# Designing a minibinder against a RelE/ParE family toxin

A helical arginine, met by two acidic binder side chains, stood out in the site on this target, a type II toxin-antitoxin system RelE/ParE family toxin from Bacillota.

Target sequence: MGYKVESTRLAGQDLDEILNYMVKELGSPSAAVDFVDEVDSCYARLAEMPEMYEPCRDIRLKALGYRRAVIKNYVMIYKVVQSISTVFILRFFYGGRDYEKLL

Starting 85-residue minibinder: MEEEIFNKYLKKLLDAIKRKASEEEVKSIFREFVSAFRKVVPDEDEVERRFLSLLARLSQESPGFPKYSDALIIALYELMKEEEQ

Here is the predicted structure of the unmutated complex.
């Protein structure tokens, strides 16, 4: 039985910003479509293997049970809550950012 | 003010964790936080953003906190789903 993957409000906004950047700044709707496809594939993998990606390295975030997956040039932060068989997708950040300060 | 509310509830939660309060008491304090914060911020995005900051601060400042993190994440997203209706 797989996990439910719950995309949070902030994660949705982070993703929208990334997609908007790809379309407007990069001028590449195809890059945006490809990115969505990769995110969907990542969600499908997490539904089956919620702990497949590594814990965050930051001690505060690791203690919270936050994990990170790399998707293209971006990092997706998520948390597994085993008691309700749910993965919460918390945030997406550009991988070159010092995103741990943003949390 | 937003910062005064944040600091008030950070202090209440740290104190409760130090006393090894039940998950229910910690969730109750957290629900008060969300209720108070909603009155002073412009939108639910800011509520969620400040909550995630609160969790990170609690994790940084209290070694006893991590065991409550699942309960608080669940409580947050239950409250956020209610508001979306």
């Amino acid at each position: 039985m797989g996990y439910k993957v719950e995309s949070t409000r902030l994660a949705g906004q982070d993703l929208d910003e990334i997609l908007n950047y790809m379309v407007k700044e990069l001028g590449s709707p195809s890059a945006a479509v490809d990115f969505v496809d990769e995110v969907d594939s990542c969600y499908a993998r997490l539904a089956e293997m919620p702990e497949m990606y590594e814990p965050c390295r930051d001690i505060r975030l690791k203690a919270l049970g936050y994990r990170r997956a790399v998707i293209k040039n971006y990092v997706m932060i998520y948390k597994v809550v085993q008691s309700i068989s749910t993965v919460f997708i918390l945030r997406f950040f550009y991988g070159g950012r010092d995103y741990e300060k943003l949390l | 003010m937003e910062e005064e509310i944040f600091n008030k509830y950070l202090k209440k939660l740290l104190d409760a964790i130090k006393r090894k309060a039940s998950e229910e008491e910690v969730k109750s304090i957290f629900r008060e936080f969300v209720s108070a914060f909603r009155k002073v911020v412009p939108d639910e995005d800011e509520v969620e953003r400040r909550f995630l900051s609160l969790l990170a601060r609690l994790s940084q400042e209290s070694p006893g906190f991590p065991k409550y993190s699942d309960a608080l994440i669940i409580a947050l997203y239950e409250l956020m789903k209610e508001e979306e209706q």

Nothing was tested at the bench; structures and binding effects alike were computed.

That arginine was target Arg9. Binder helix 3 ran from it and target Leu10 to target Arg60 and Leu64, while helix 4 covered target strand residues including Lys79 and Phe88. Each mutant carried substitutions in the best binder so far, the incumbent, and replaced it only if predicted to bind more tightly.

1. Ser59Ala + Ile73Tyr was predicted to bind more weakly than the starting design. Alanine gave up serine's hydrogen bond to the target Arg60 backbone. Tyrosine kept isoleucine's contacts with target Lys79 and Phe88, reached Leu90 and hydrogen-bonded to Tyr66, yet the pair brought no net benefit.

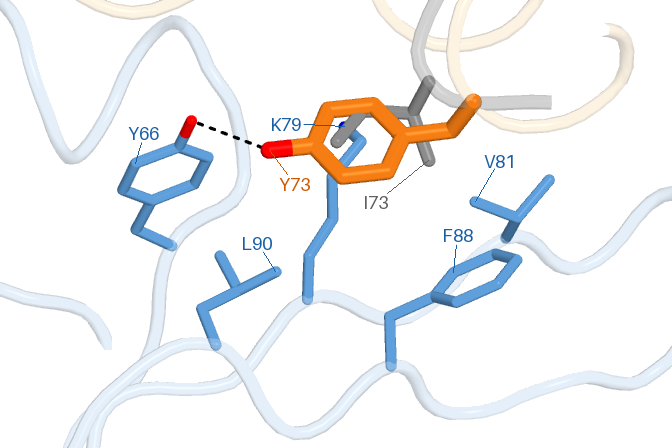
Ile73Tyr, old side chain gray and new orange, with target Tyr66, Lys79, Phe88 and Leu90 in blue. These views use one predicted model apiece and draw its polar contacts as dashes; the text follows the consensus of the predictions, so the two can differ.

2. Glu48Tyr + Phe65Trp was predicted to be strongly deleterious. Binder Glu48 had hydrogen-bonded to target Thr8 and the Leu10 backbone, while binder Phe65 lay against target Leu64. The bulkier mutant could not be placed reliably, leaving its contacts unknown.

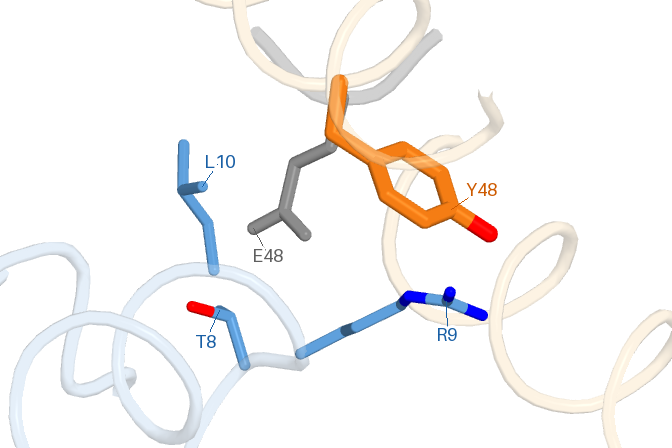
Glu48Tyr beside target Thr8, Arg9 and Leu10.

3. For Ser59Ala + Pro66Ala, the predicted effect was neutral. The hydrogen bond to target Arg60 disappeared again, and binder Ala66 only grazed target Ala63, where proline had rested. Both contacts seemed dispensable, casting suspicion on the tyrosine in mutant 1.

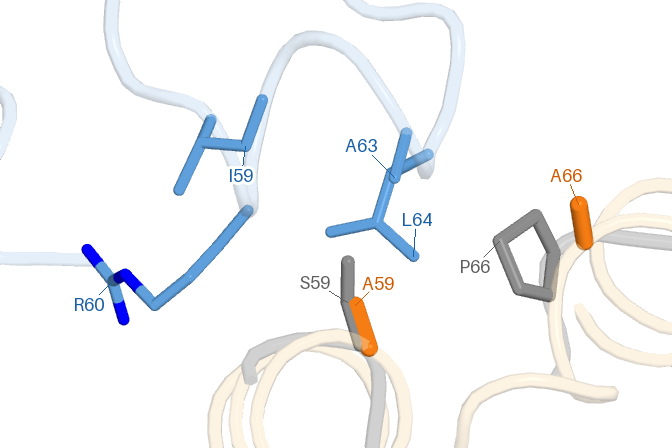
Ser59Ala + Pro66Ala near target Arg60, Ala63 and Leu64.

4. Glu48Asp + Gln60Phe was predicted to bind far more weakly. Aspartate formed a salt bridge with target Arg9 but lost glutamate's hydrogen bonds, plausibly because it is one carbon shorter. Phenylalanine kept glutamine's contact with target Arg60 and added Ile59.

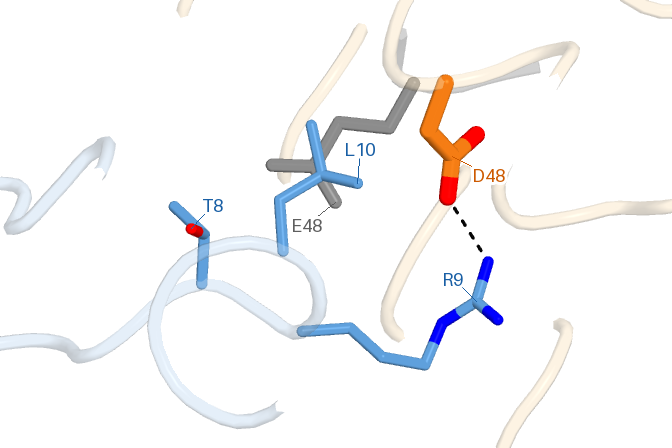
Glu48Asp with target Thr8, Arg9 and Leu10.

5. With Asp45Glu + Glu48Lys, predicted binding was much weaker. Binder Asp45 had paired with target Arg9 and hydrogen-bonded to Gln13. No trustworthy arrangement emerged for the mutant; a positive lysine near that arginine may have been repelled.

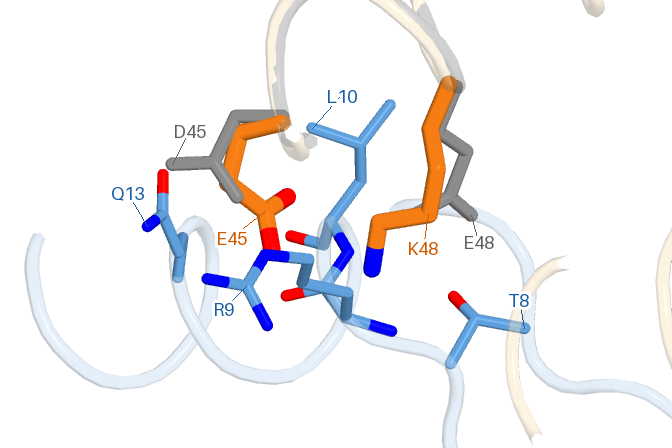
Asp45Glu + Glu48Lys, overlaid on the earlier pose, with target Arg9, Leu10 and Gln13.

6. Glu44Trp + Asp70Trp was predicted to be highly deleterious. Large rings replaced a glutamate touching target Arg9 and an aspartate salt-bridged to target Lys79. Losing that charge pair may have mattered, but the modelled complex was too uncertain to tell.

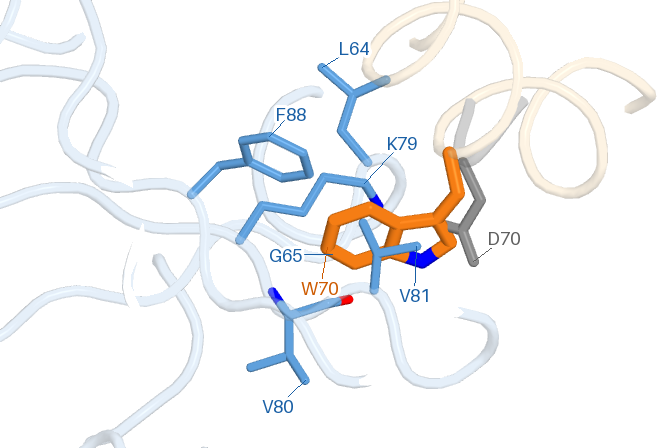
Asp70Trp, overlaid on the earlier pose, with target Lys79, Val81 and Phe88.

7. Glu48Asn + Ala56Glu was predicted to bind much more weakly. Asparagine removed the charge beside target Thr8 and Leu10, while glutamate enlarged a residue that had merely brushed target Arg60, Leu64 and Leu103. The mutant's placement remained unresolved.

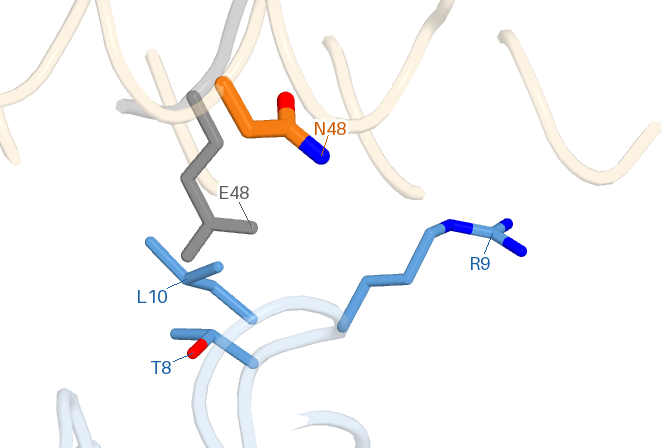
Glu48Asn near target Thr8, Arg9 and Leu10.

8. Asp45Gln + Ile74Val was predicted to bind more tightly and became the incumbent. Glutamine surrendered the salt bridge to target Arg9 but lay against Arg9, Leu10 and Gln13. Valine kept target Val81 and Ile84 and added Phe88. Binder Glu48 also traded its hydrogen bond with target Thr8 for one to the Arg9 backbone. Either substitution could have supplied the gain.

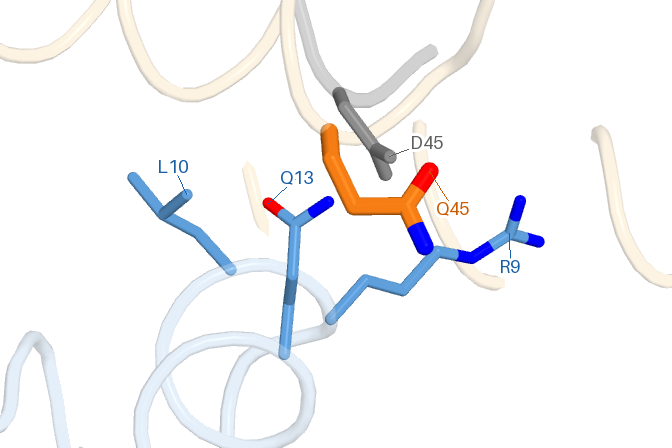
Asp45Gln with target Arg9, Leu10 and Gln13.

9. Glu44Gln + Arg49Tyr was predicted to be neutral. Glutamine touched target Arg9 as glutamate had. Tyrosine stayed against target Leu10, losing both a hydrogen bond to Gln13 and a like-charge encounter with Arg91, changes that perhaps cancelled.

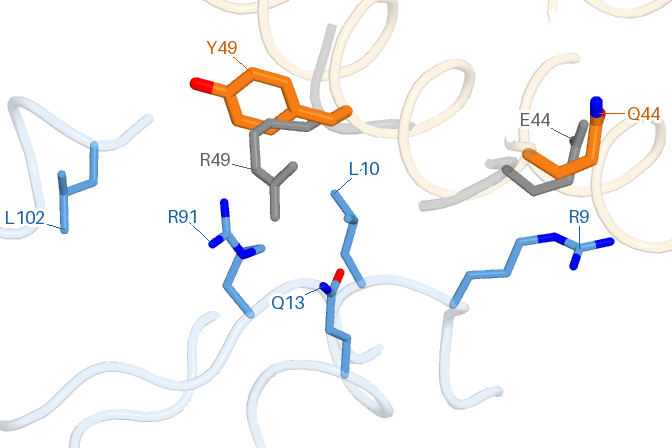
Glu44Gln + Arg49Tyr near target Arg9, Leu10, Gln13 and Arg91.

10. Gln45Ala + Ile73His was predicted to be beneficial and was carried forward. Alanine retained glutamine's target neighbours, suggesting that a long side chain was unnecessary. Histidine kept isoleucine's packing against target Lys79 and Phe88, and its compact polar ring added a hydrogen bond to Tyr66. Binder Ser69 gained another, to the target Leu64 backbone.

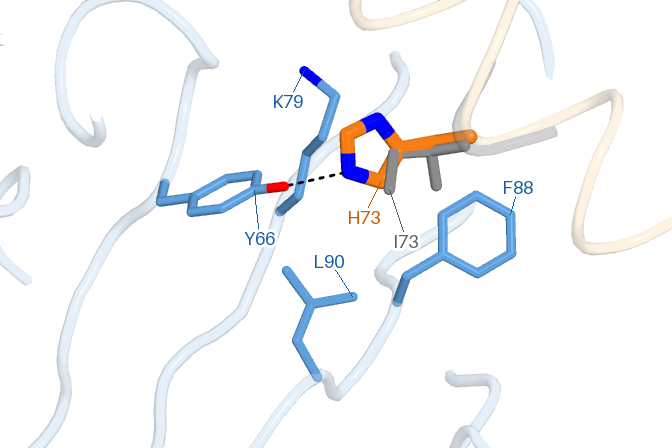
Ile73His among target Tyr66, Lys79, Phe88 and Leu90.

11. With Leu52Tyr + Ala56Glu, the binder was predicted to bind far more weakly. Tyrosine exchanged leucine's contacts with target Arg91 and Leu103 for Leu10 and Leu90. Glutamate gained a salt bridge to target Arg60, but binder Ala45 lost its contacts, as though the larger side chains had unseated helix 3.

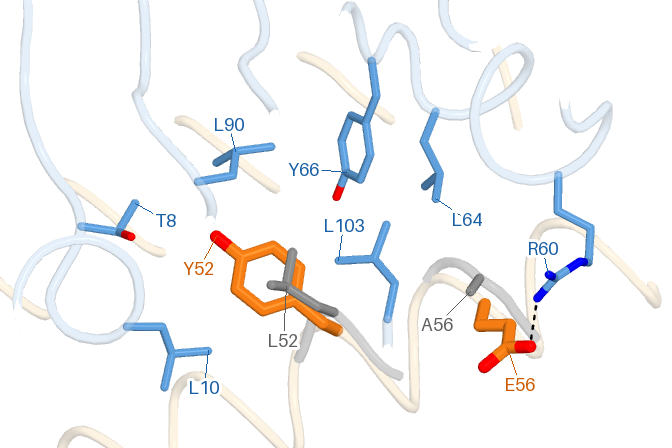
Leu52Tyr + Ala56Glu with target Leu10, Arg60, Leu90 and Leu103.

12. Pro66Leu + Tyr77Leu was predicted to be deleterious. Binder position 66 still touched target Ala63. At position 77, leucine remained against target Glu6 and Phe88 but lacked the hydroxyl that had hydrogen-bonded to Glu6, a possible source of the loss.

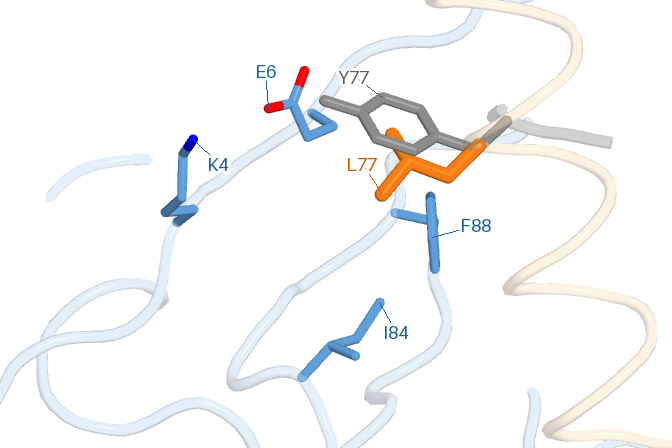
Tyr77Leu beside target Glu6 and Phe88.

13. For Pro66Ile + Ser69Phe, much weaker binding was predicted. Isoleucine preserved the contact with target Ala63. Phenylalanine lay against target Ala63 and Leu64 but could not make serine's hydrogen bonds to Lys79 and the Leu64 backbone, suggesting that this spot suited a small polar residue.

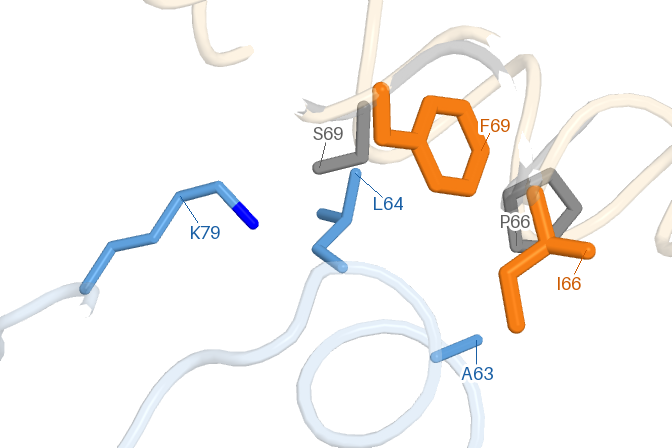
Pro66Ile + Ser69Phe with target Ala63, Leu64 and Lys79.

14. Ala45Asp + His73Phe was predicted to bind more weakly. Aspartate restored the salt bridge to target Arg9 and the hydrogen bond to Gln13. Phenylalanine lost histidine's bond to target Tyr66 and reached Leu90. Since tyrosine had made that bond in an unfavorable mutant, histidine's smaller size may also have counted.

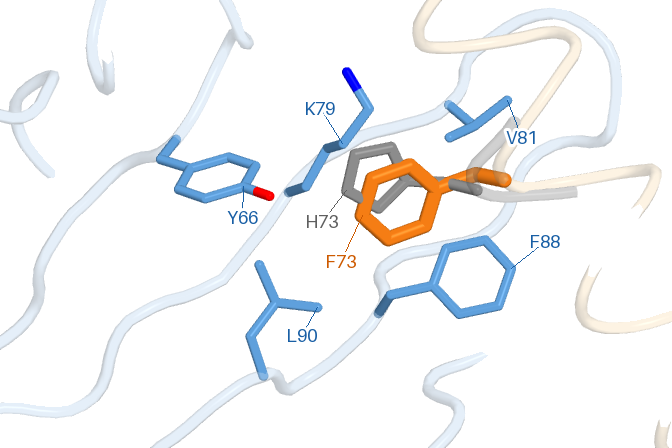
His73Phe among target Tyr66, Lys79, Phe88 and Leu90.

15. Glu48Leu + Tyr77Asn was predicted to be severely deleterious. Leucine could not reproduce glutamate's hydrogen bonds to the target Arg9 and Leu10 backbone, and it met Leu10, Leu90 and Arg91 as the binder shifted. Asparagine kept the bond to target Glu6, making position 48 the likelier cause.

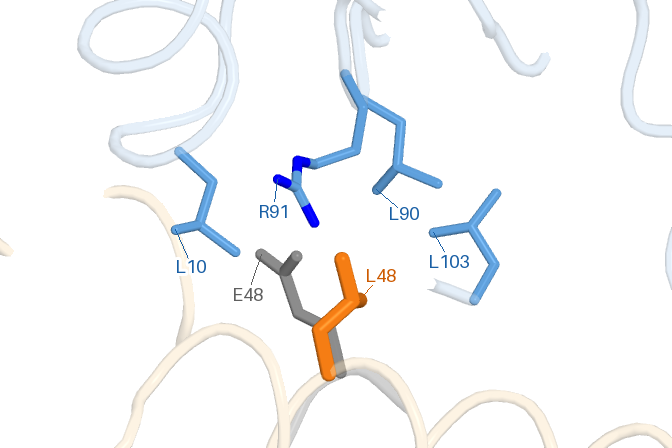
Glu48Leu, with the old binder overlaid on the new pose, near target Leu10, Leu90 and Arg91.

16. Glu48Tyr + Ser59Trp was predicted to bind far more weakly. Tyrosine still touched target Thr8 and Leu10, and tryptophan still touched target Arg60, but both lost their predecessors' hydrogen bonds to the target backbone. Bulk apparently could not compensate.

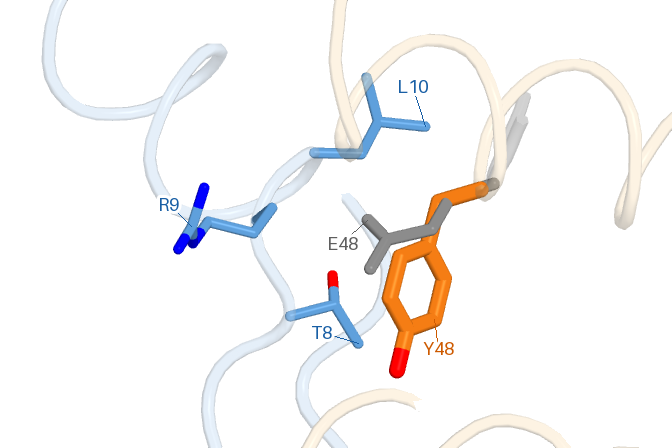
Glu48Tyr with target Thr8, Arg9 and Leu10.

17. Glu44Leu + Gln60Glu was predicted to bind more tightly and took over as incumbent. Leucine remained against target Arg9 and glutamate against target Arg60, so their contacts alone did not explain the gain. Leucine may have suited arginine's hydrocarbon stem, and glutamate its charge, although no salt bridge appeared. Binder Tyr77 also regained target Thr8 and Leu90.

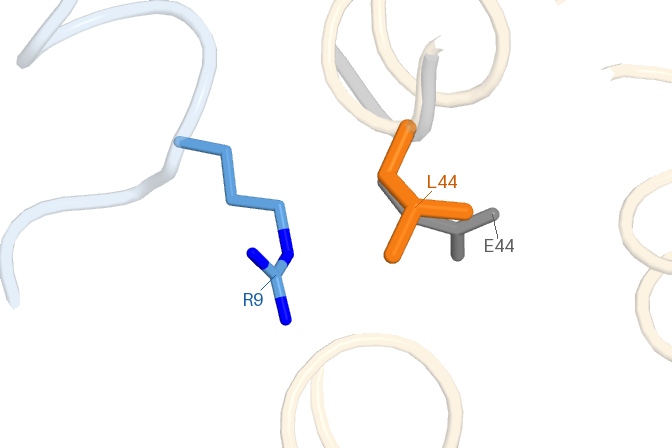
Glu44Leu beside target Arg9.

Mutant 17 was the best overall, predicted to bind far more tightly than the start. It carried Glu44Leu + Asp45Ala + Gln60Glu + Ile73His + Ile74Val.

Final sequence: MEEEIFNKYLKKLLDAIKRKASEEEVKSIFREFVSAFRKVVPDLAEVERRFLSLLARLSEESPGFPKYSDALHVALYELMKEEEQ

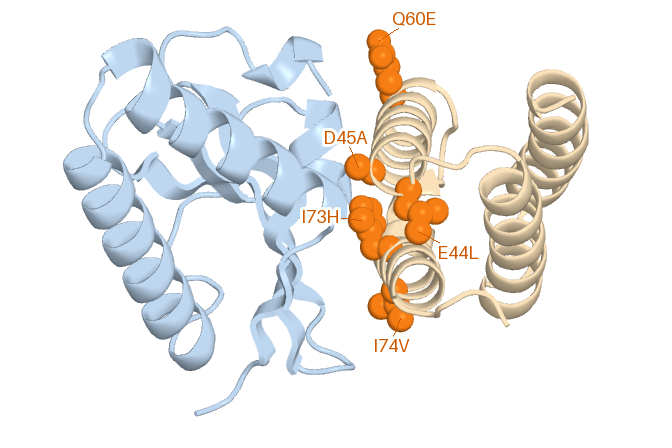
The final complex, target pale blue and binder pale orange, with side chains changed from the start as orange spheres.

Because substitutions came in pairs, individual preferences remained inferences. On binder helix 3, the predictions most consistently favored Glu48, hydrogen-bonded to the backbone of target Arg9 and Leu10; every mutant replacing it fared far worse. They also favored uncharged binder Leu44 and Ala45 beside target Arg9, and binder Glu60 beside target Arg60.

On binder helix 4, they favored small polar Ser69 and acidic Asp70 at target Lys79, compact His73 at target Tyr66, hydrophobic Val74 at target Val81 and Ile84, and aromatic Tyr77 over target Phe88. They disfavored larger rings at binder position 73, glutamate at 56, and trading polar contacts for bulk at 48, 69 or 70. A new salt bridge alone was no assurance of tighter predicted binding.